# Side-chain changes in a minibinder against a ChrR-like cupin protein

The target was a ChrR-like cupin domain-containing protein from Pseudomonadota: MLELNADFSRPVVVRTAAMEWRSSPGAGVWRKRLELRGAAESGRVTSIVRYDAGSRFPPHEHPEGEEILVLEGILADEHGSYPAGTYLLNPEGFRHAPRSDQGCVLFVKLRQYPGSDRSHCEVDSNSATWQQSEPPGREVLPLYDEHGHRESMRLVRLAPGTRVPEHDHPGGEEIYVMAGSLADGQGTYEQGTWLRFPDGSRHQPFSDEGCTLYVKTGHLWDL

The starting design was a 64-residue minibinder: MTVEELEDILFKLMDRLEDFTEEEQEAIEEFYEWYMYYGLTEPQLEYSVEWLEEHVPGFEERVK

The two are predicted to dock like this:
């Protein structure tokens, strides 16, 4: 039984570009595990996943849900085709047979969205309208925020030179740097960096060159 | 090798986990969890055998 970064009371920083791809028991599927609590295939998992060109899986369901952000290439299933920049939340009981004819790279969370009352979510960031936020230079694209569930997810863009005032994160914060770089008093975080900050953490992030981030909040209440 | 033969070997590997290195145990457990979730299929059989041999050298002979 493996656990990886499973102490949610501790901040975590992982630079995924420095990680090696590990083969999986599934042909053409490679992983960089970021977070694992429980067994490798049946536990709570956050990973970067690569599908080689031509990869296919048989039809299956994801107990307790699956969240996918397409980072590169195209993921497809019988419900649609999902190029880079597409976000999916496949709720518990959602069934599909994924494939990638040309290959893809995904940010994936498994078994973190239990409940039969969650909606399927699909957002294509390439066609969606971003919302101006505070401070000037910060834009937000909502991904998932559903009544009755405490966690929420969004994309965030910071224009070059944007500084976000110091703030705390009730329920914790998790960030994946999709493009550009982010920094705070503790370091600089390039594209491919994954960060997780516990409930109540405070920081003052900024981006000299600009960045695009995946951001999840509200999921780290005493896990 | 048949799917049924590989399934039998997999259960023997799980029964004798302590006989393997930590890295080998991790691979055996990872394969077992994949099996429990997706099953073993004829199209993937060759890959499955190759993957196990890569991560657990001599796996077939080590459980005889």
């Amino acid at each position: 039984m493996l656990e990886l970064n499973a102490d949610f009371s501790r901040p975590v920083v992982v630079r995924t570009a420095a990680m090696e791809w590990r083969s999986s028991p599934g042909a053409g599927v490679w992983r960089k595990r970021l977070e694992l609590r429980g067994a490798a295939e049946s536990g709570r998992v956050t990973s970067i996943v690569r599908y080689d060109a031509g990869s296919r899986f048989p039809p299956h369901e994801h107990p307790e849900g699956e969240e996918i952000l397409v980072l590169e290439g195209i993921l497809a299933d019988e419900h649609g085709s999902y190029p880079a920049g597409t976000y999916l939340l496949n709720p518990e009981g959602f069934r599909h047979a994924p494939r990638s004819d040309q290959g893809c790279v995904l940010f994936v969370k498994l078994r973190q969205y239990p409940g039969s009352d969650r909606s399927h979510c699909e957002v294509d960031s390439n066609s969606a309208t971003w919302q101006q936020s505070e401070p000037p230079g910060r834009e937000v694209l909502p991904l998932y925020d559903e009544h009755g569930h405490r966690e929420s997810m969004r994309l965030v863009r910071l224009a070059p030179g944007t500084r976000v005032p110091e703030h705390d994160h009730p329920g914790g914060e998790e960030i994946y740097v999709m493009a550009g770089s982010l920094a705070d008093g503790q370091g600089t975080y390039e594209q491919g960096t994954w960060l997780r900050f516990p409930d109540g953490s405070r920081h003052q992030p900024f981006s000299d060159e600009g960045c695009t981030l995946y951001v999840k909040t509200g999921h780290l209440w005493d896990l | 090798m048949t799917v049924e033969e590989l399934e039998d070997i997999l259960f023997k590997l799980m029964d004798r986990l302590e006989d393997f290195t930590e890295e080998e145990q991790e691979a055996i457990e990872e394969f077992y969890e994949w099996y429990m979730y997706y099953g073993l299929t004829e199209p993937q059989l060759e890959y499955s055998v190759e993957w196990l041999e890569e991560h657990v050298p001599g796996f077939e002979e080590r459980v005889k």

The site included a target loop running from Ser23 to Ala27, whose small residues offered backbone for hydrogen bonding and a proline, Pro25, for nonpolar contact. It also took in the positively charged strand residues Arg31 and Arg33, a loop carrying Ala40 and Glu41, and a stretch containing Phe57, His60 and His62. The binder faced this surface with its second and third helices.

Every structure and binding outcome described here was predicted by computer, and none was measured. In each round, a variant was compared with the parent sequence, meaning the best design up to that point.

## Round 1: Tyr47Trp

Binder Tyr47, on helix 3, hydrogen-bonded to the backbone of target Ser24 and lay against Pro25, Gly26 and Ala27. With tryptophan in its place, predicted binding was essentially unchanged, and the parent sequence stayed.

The indole bonded to the backbone of target Ser24 and Pro25 and touched Ser23, Gly26, Ala27 and Trp30. Either ring could apparently cover the loop while offering it a polar group, and the extra reach brought no clear benefit.

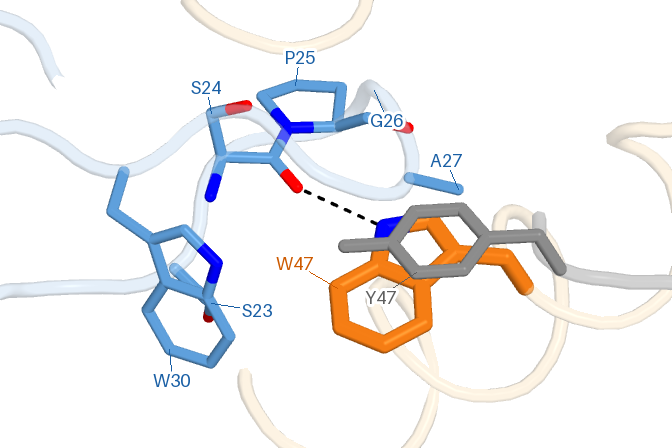
Tyr47Trp beside target Ser23 to Ala27 and Trp30, with the old side chain in gray, the new one in orange and target residues in blue. Only one of the repeated predictions is pictured each time, with dashes for its possible hydrogen bonds; the text goes by what most predictions agree on, which may be fewer bonds.

## Round 2: Tyr47Val

The same binder tyrosine, which spanned target Ser24 to Ala27, was changed to valine. This variant scored far below the parent sequence and was dropped.

No reliable bound arrangement emerged, so there were no new contacts to inspect. Valine is short and has no side-chain hydrogen-bonding group, so it probably could neither cover the loop nor engage its backbone.

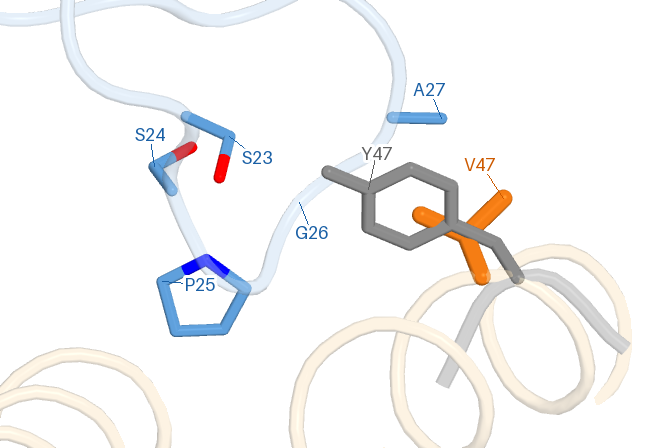
Tyr47Val with the target loop from Ser23 to Ala27.

## Round 3: Glu33Tyr

Binder Glu33, on helix 2, had no consistent partner on the target in the starting design. Replacing it with tyrosine left predicted binding about the same, so glutamate remained.

The new ring rested against target Ala40 and Glu41. Contact with this loop may have been too superficial to add much.

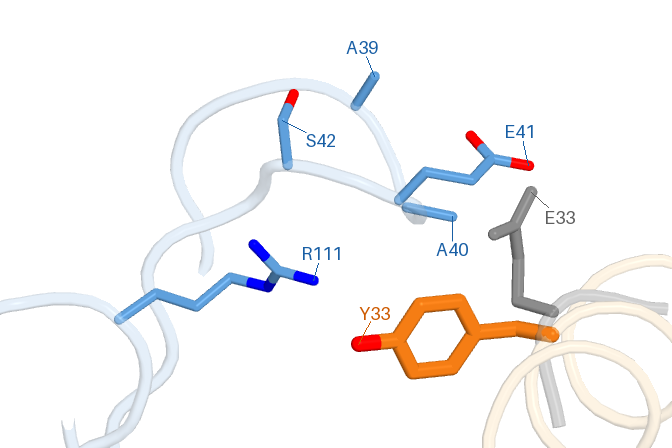
Glu33Tyr shown with target Ala39, Ala40, Glu41, Ser42 and Arg111.

## Round 4: Trp34Tyr

Tyrosine replaced binder Trp34, a helix 2 residue that sat against target Pro25, Gly26 and Phe57. The modelled interface improved, and the variant became the parent sequence.

Tyr34 still met target Pro25 and Gly26 but no longer reached Phe57, while binder Ser48 gained a hydrogen bond to the Pro25 backbone. In this background, a somewhat smaller ring may have let the loop settle more comfortably against helix 3.

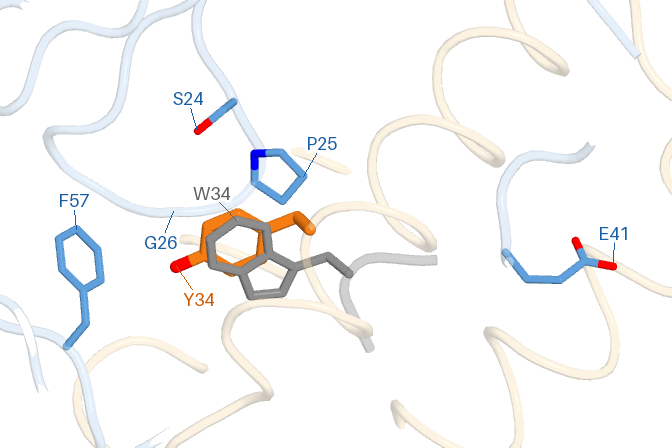
Trp34Tyr among target Ser24, Pro25, Gly26, Glu41 and Phe57.

## Round 5: Glu30Asp

Binder Glu30, on helix 2, formed a salt bridge with target Arg31. When it was shortened to aspartate, the design scored about level with the parent sequence and was not carried forward.

Asp30 paired with both Arg31 and Arg33 of the target. A negative charge near these arginines seemed to serve equally well at either side-chain length.

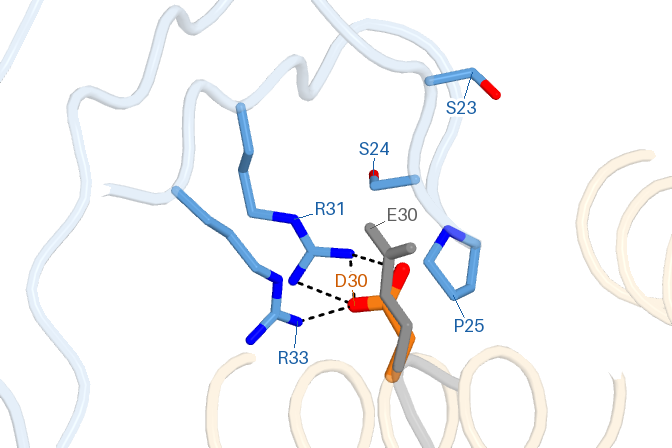
Glu30Asp with target Arg31, Arg33 and Ser23 to Pro25.

## Round 6: Glu33Gln

In the current parent sequence, binder Glu33 formed salt bridges with target Arg31 and Arg33 and touched Val45. Swapping it for neutral glutamine made no appreciable difference to predicted binding, and the mutation was set aside.

Gln33 only grazed target Arg33, Leu36, Ala40 and Val45. However, binder Glu30 picked up a salt bridge to target Arg33, and binder Glu29 bonded to the backbone of target Leu2. These neighbours may have made up for the missing charge.

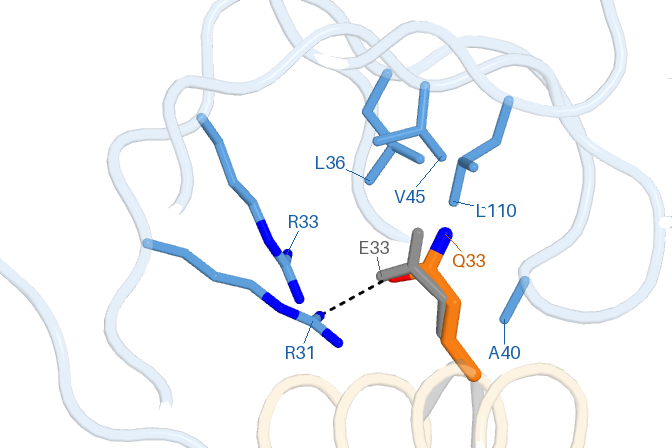
Glu33Gln amid target Arg31, Arg33, Leu36, Ala40, Val45 and Leu110.

## Round 7: Glu26Gln, Glu29Val, Tyr34Ser and Trp51Met

Four binder residues changed together. On helix 2, Glu26 had touched target Leu2, Glu29 target Ala40, and Tyr34 target Pro25 and Gly26. On helix 3, Trp51 had covered target Ser23 to Pro25, hydrogen-bonding to Ser23 and the Ser24 backbone. Predicted binding was much weaker, and the parent sequence was retained.

The variant could not be placed on the target with any certainty. Stripping two aromatic rings from around target Pro25 was a plausible cause, although the effect of each mutation could not be separated.

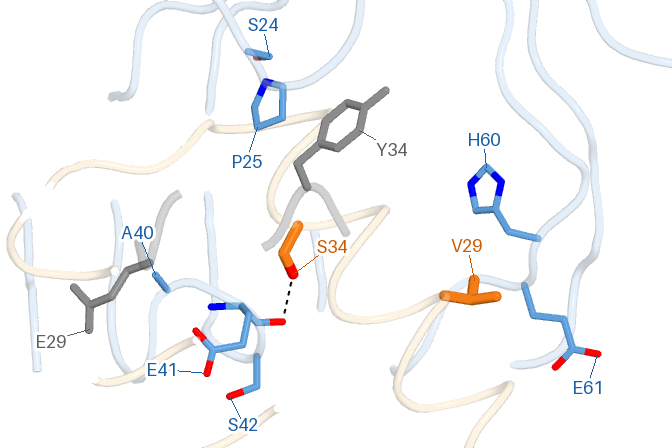
Tyr34Ser and Glu29Val with target Ser24, Pro25, Ala40 to Ser42, His60 and Glu61.

## Round 8: Tyr47His

Histidine took the place of binder Tyr47, which bonded to the target Ser24 backbone and lay along Pro25 to Ala27. The modelled interface held roughly steady, and tyrosine was kept.

His47 reproduced those contacts. Elsewhere, binder Trp51 lost its bond to the target Ser24 backbone, while binder Glu29 bonded to the backbone of target Met1 and binder Glu30 paired with target Arg33. Taken with the tryptophan and valine results, this suggested that position 47 needed a flat ring able to hydrogen-bond, with some freedom in size.

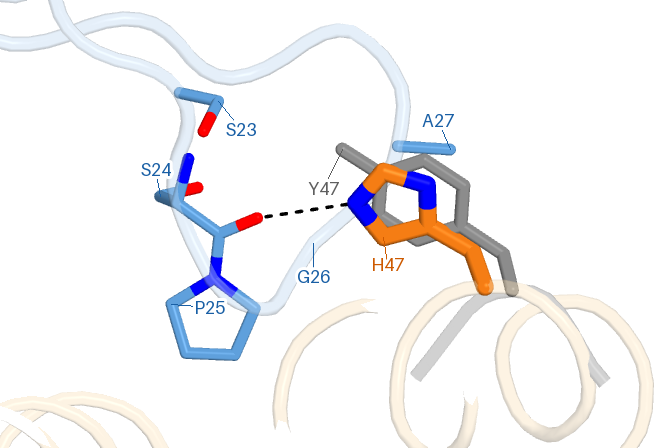
Tyr47His alongside target Ser23 to Ala27.

## Round 9: Phe31Leu, Glu33Gln, Tyr34Trp and Tyr47His

Before these mutations, binder Phe31, Tyr34 and Tyr47 all touched target Pro25, and binder Glu33 engaged target Arg31, Arg33 and Val45. The combination reduced predicted binding and was discarded.

Leu31, Trp34 and His47 still met the target proline, while Gln33 only brushed target Ala40. The binder shifted, its Glu26 and Glu30 gaining salt bridges to target Arg33. Meanwhile, binder Tyr32, Tyr37 and Tyr38 lost their respective contacts with target Glu41, Leu110 and Tyr51, which may have outweighed the gains. Phe31Leu was the only substitution not otherwise examined alone, but that did not establish it as the cause.

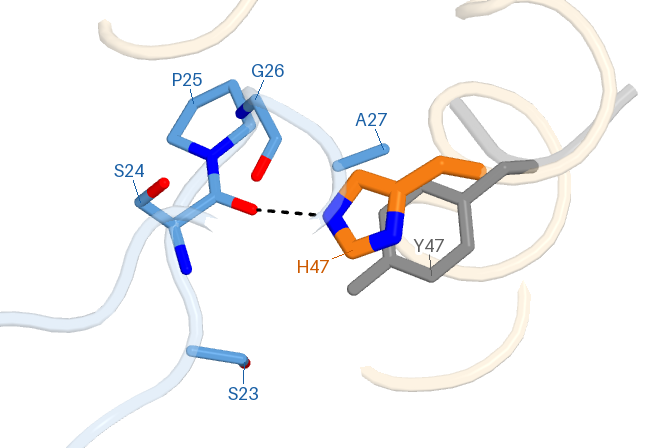
Tyr47His in the combined variant, with target Ser23 to Ala27.

## Round 10: Met36Arg

Binder Met36, on helix 2, made only glancing contact with target Glu41 and Arg111. An arginine here scored on a par with the parent sequence and was not adopted.

Arg36 put its positive charge near target Arg111, and binder Tyr38 gained contact with target Val29. Any repulsion was perhaps softened by solvent exposure and the flexibility of both arginines.

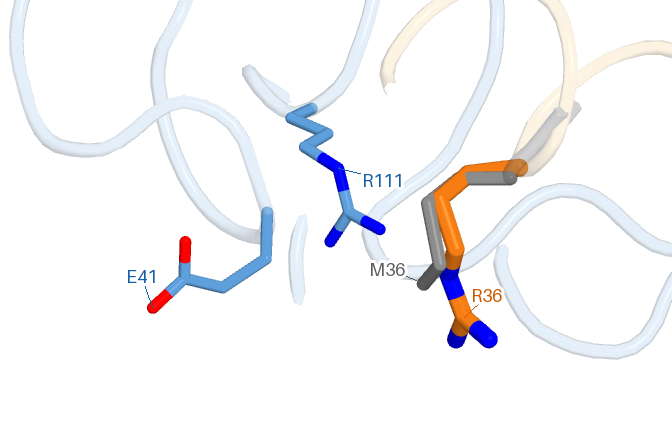
Met36Arg near target Glu41 and Arg111.

## Round 11: Gln44Trp

Binder Gln44, on helix 3, rested against target Gly26 and was mutated to tryptophan. The modelled interface deteriorated, so glutamine stayed.

Trp44 lay against target Arg56, Phe57 and Pro58 instead. Those contacts did not explain the decline, though a bulky, rigid ring may have fitted this spot less well than a slim polar chain.

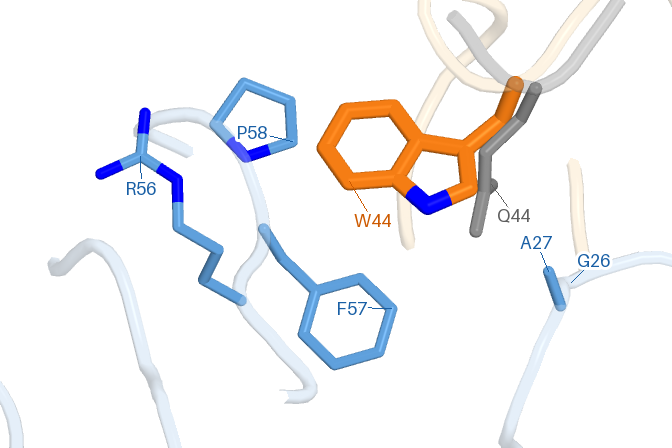
Gln44Trp with target Gly26, Ala27, Arg56, Phe57 and Pro58.

## Round 12: Glu26Asp, Glu30Asp, Glu33Gln and Tyr34Trp

All four mutations lay on binder helix 2. Glu26 had touched target Leu2, Glu30 had paired with target Arg31, Glu33 had engaged target Arg31, Arg33 and Val45, and Tyr34 had covered target Pro25 and Gly26. Predicted binding was stronger, and all four passed into the new parent sequence.

Asp26 kept target Leu2 and added a salt bridge to Arg33, while Asp30 kept target Arg31 and touched Pro25. Gln33 hydrogen-bonded to the backbone of target Ala40 and Gly43, and Trp34 reached target Val29 and Phe57 as well as Pro25 and Gly26. Binder Glu29 and Tyr37 gained contacts with target Met1 and Pro63, respectively, while binder Tyr38 and Ser48 lost hydrogen bonds.

Individually, Glu30Asp and Glu33Gln had been neutral, and Trp34 had scored below Tyr34. The gain could therefore have come from Glu26Asp, never tested alone, or from the mutations working together.

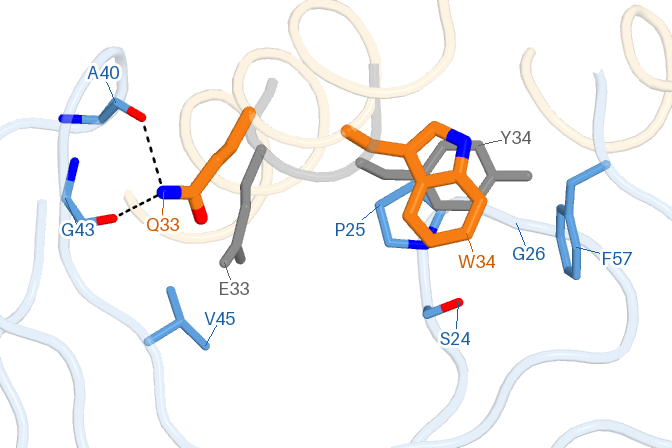
Tyr34Trp and Glu33Gln with target Ser24 to Gly26, Ala40, Gly43, Val45 and Phe57.

## Round 13: His55Arg

Binder His55, on helix 3, was only just in contact with target Ser23. Changing it to arginine improved predicted binding, and this variant took over as the parent sequence.

Arg55 hydrogen-bonded to target Ser23, probably helped by its greater reach. Binder Gln33, Trp34 and Met36 also settled against target Ala40, Ser24 and Glu41, respectively. Binder Asp26 let go of target Leu2 and Arg33, and binder Asp30 left target Pro25, so the benefit may have involved a wider adjustment.

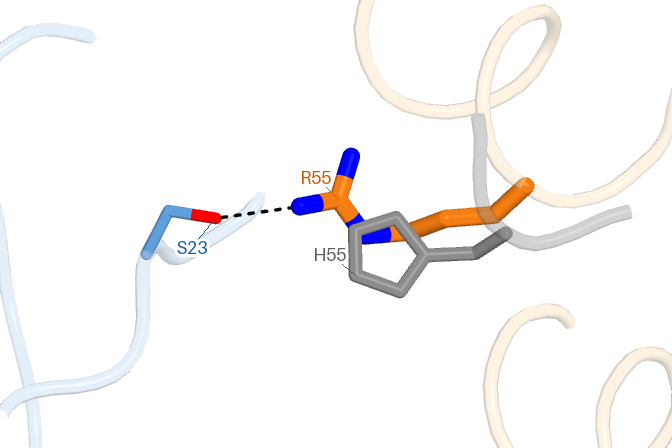
His55Arg next to target Ser23.

## Round 14: Trp34His

Binder Trp34, now touching target Ser24, Pro25, Gly26, Val29 and Phe57, was replaced by histidine. The modelled interface deteriorated sharply, and tryptophan was retained.

His34 reached only target Pro25 and Gly26. Binder Met36 lost target Glu41 and binder Tyr37 lost its bond to the target Gly65 backbone, although binder Asp26 regained target Leu2. Tyrosine had done well with the same contacts as His34 in an earlier background, so the shorter reach was not a full explanation. Histidine may have been too small and polar for this largely nonpolar spot.

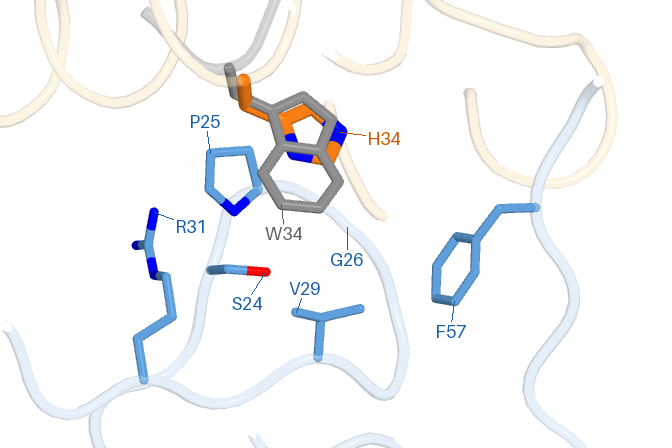
Trp34His among target Ser24 to Gly26, Val29, Arg31 and Phe57.

## Round 15: Tyr38Phe

Binder Tyr38, on helix 2, leaned on target His60. Removing its hydroxyl by mutation to phenylalanine left predicted binding practically unchanged, and the parent sequence stood.

Phe38 touched target Phe57, His60 and Leu110, and binder Asp26 again met target Leu2. The hydroxyl appeared dispensable in this background.

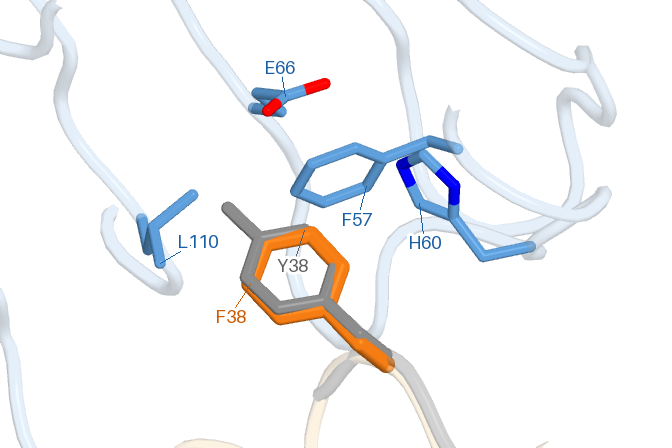
Tyr38Phe with target Phe57, His60, Glu66 and Leu110.

## The final design and what the target favored

The best design was the round 13 variant: MTVEELEDILFKLMDRLEDFTEEEQDAIEDFYQWYMYYGLTEPQLEYSVEWLEERVPGFEERVK

It scored far above the starting design, and its interface was predicted with confidence. It differed from the start by Glu26Asp, Glu30Asp, Glu33Gln and His55Arg, position 34 having returned to tryptophan.

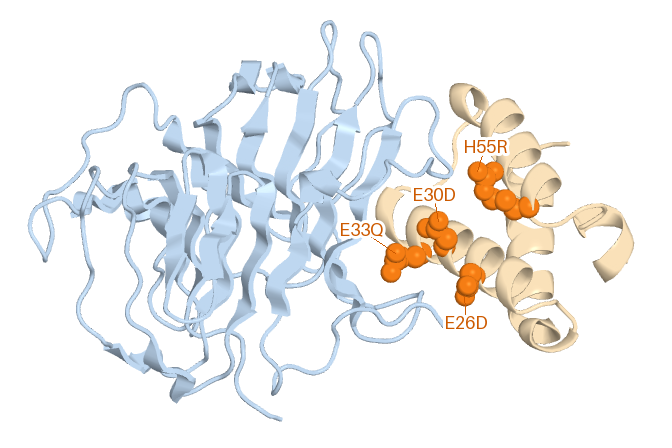
The whole final complex, with the target in pale blue, the binder in pale orange and the side chains that differ from the start as orange spheres.

Above all, the predictions favored aromatic side chains around the target's Ser23 to Ala27 loop. Binder position 34 did best with a large ring, tyrosine or tryptophan depending on its neighbours, and position 47 accepted any of the hydrogen-bonding rings tried. Binder Phe31 and Trp51 also bordered target Pro25, though neither was varied alone. At position 55, arginine reaching target Ser23 was preferred to histidine.

Around that core, the favored designs kept an acid of either length at binder position 30, facing target Arg31 and Arg33, while binder position 33 needed no charge. Tyrosine or phenylalanine at position 38 suited target His60. Binder Tyr37 lay against target His62, Pro63, Leu110 and Arg111, but its importance went untested.

The predictions argued against valine at binder position 47, histidine at 34 and tryptophan at 44, and against both combinations that replaced a ring beside target Pro25 with a nonaromatic side chain. Extra contacts alone were a poor guide to stronger predicted binding.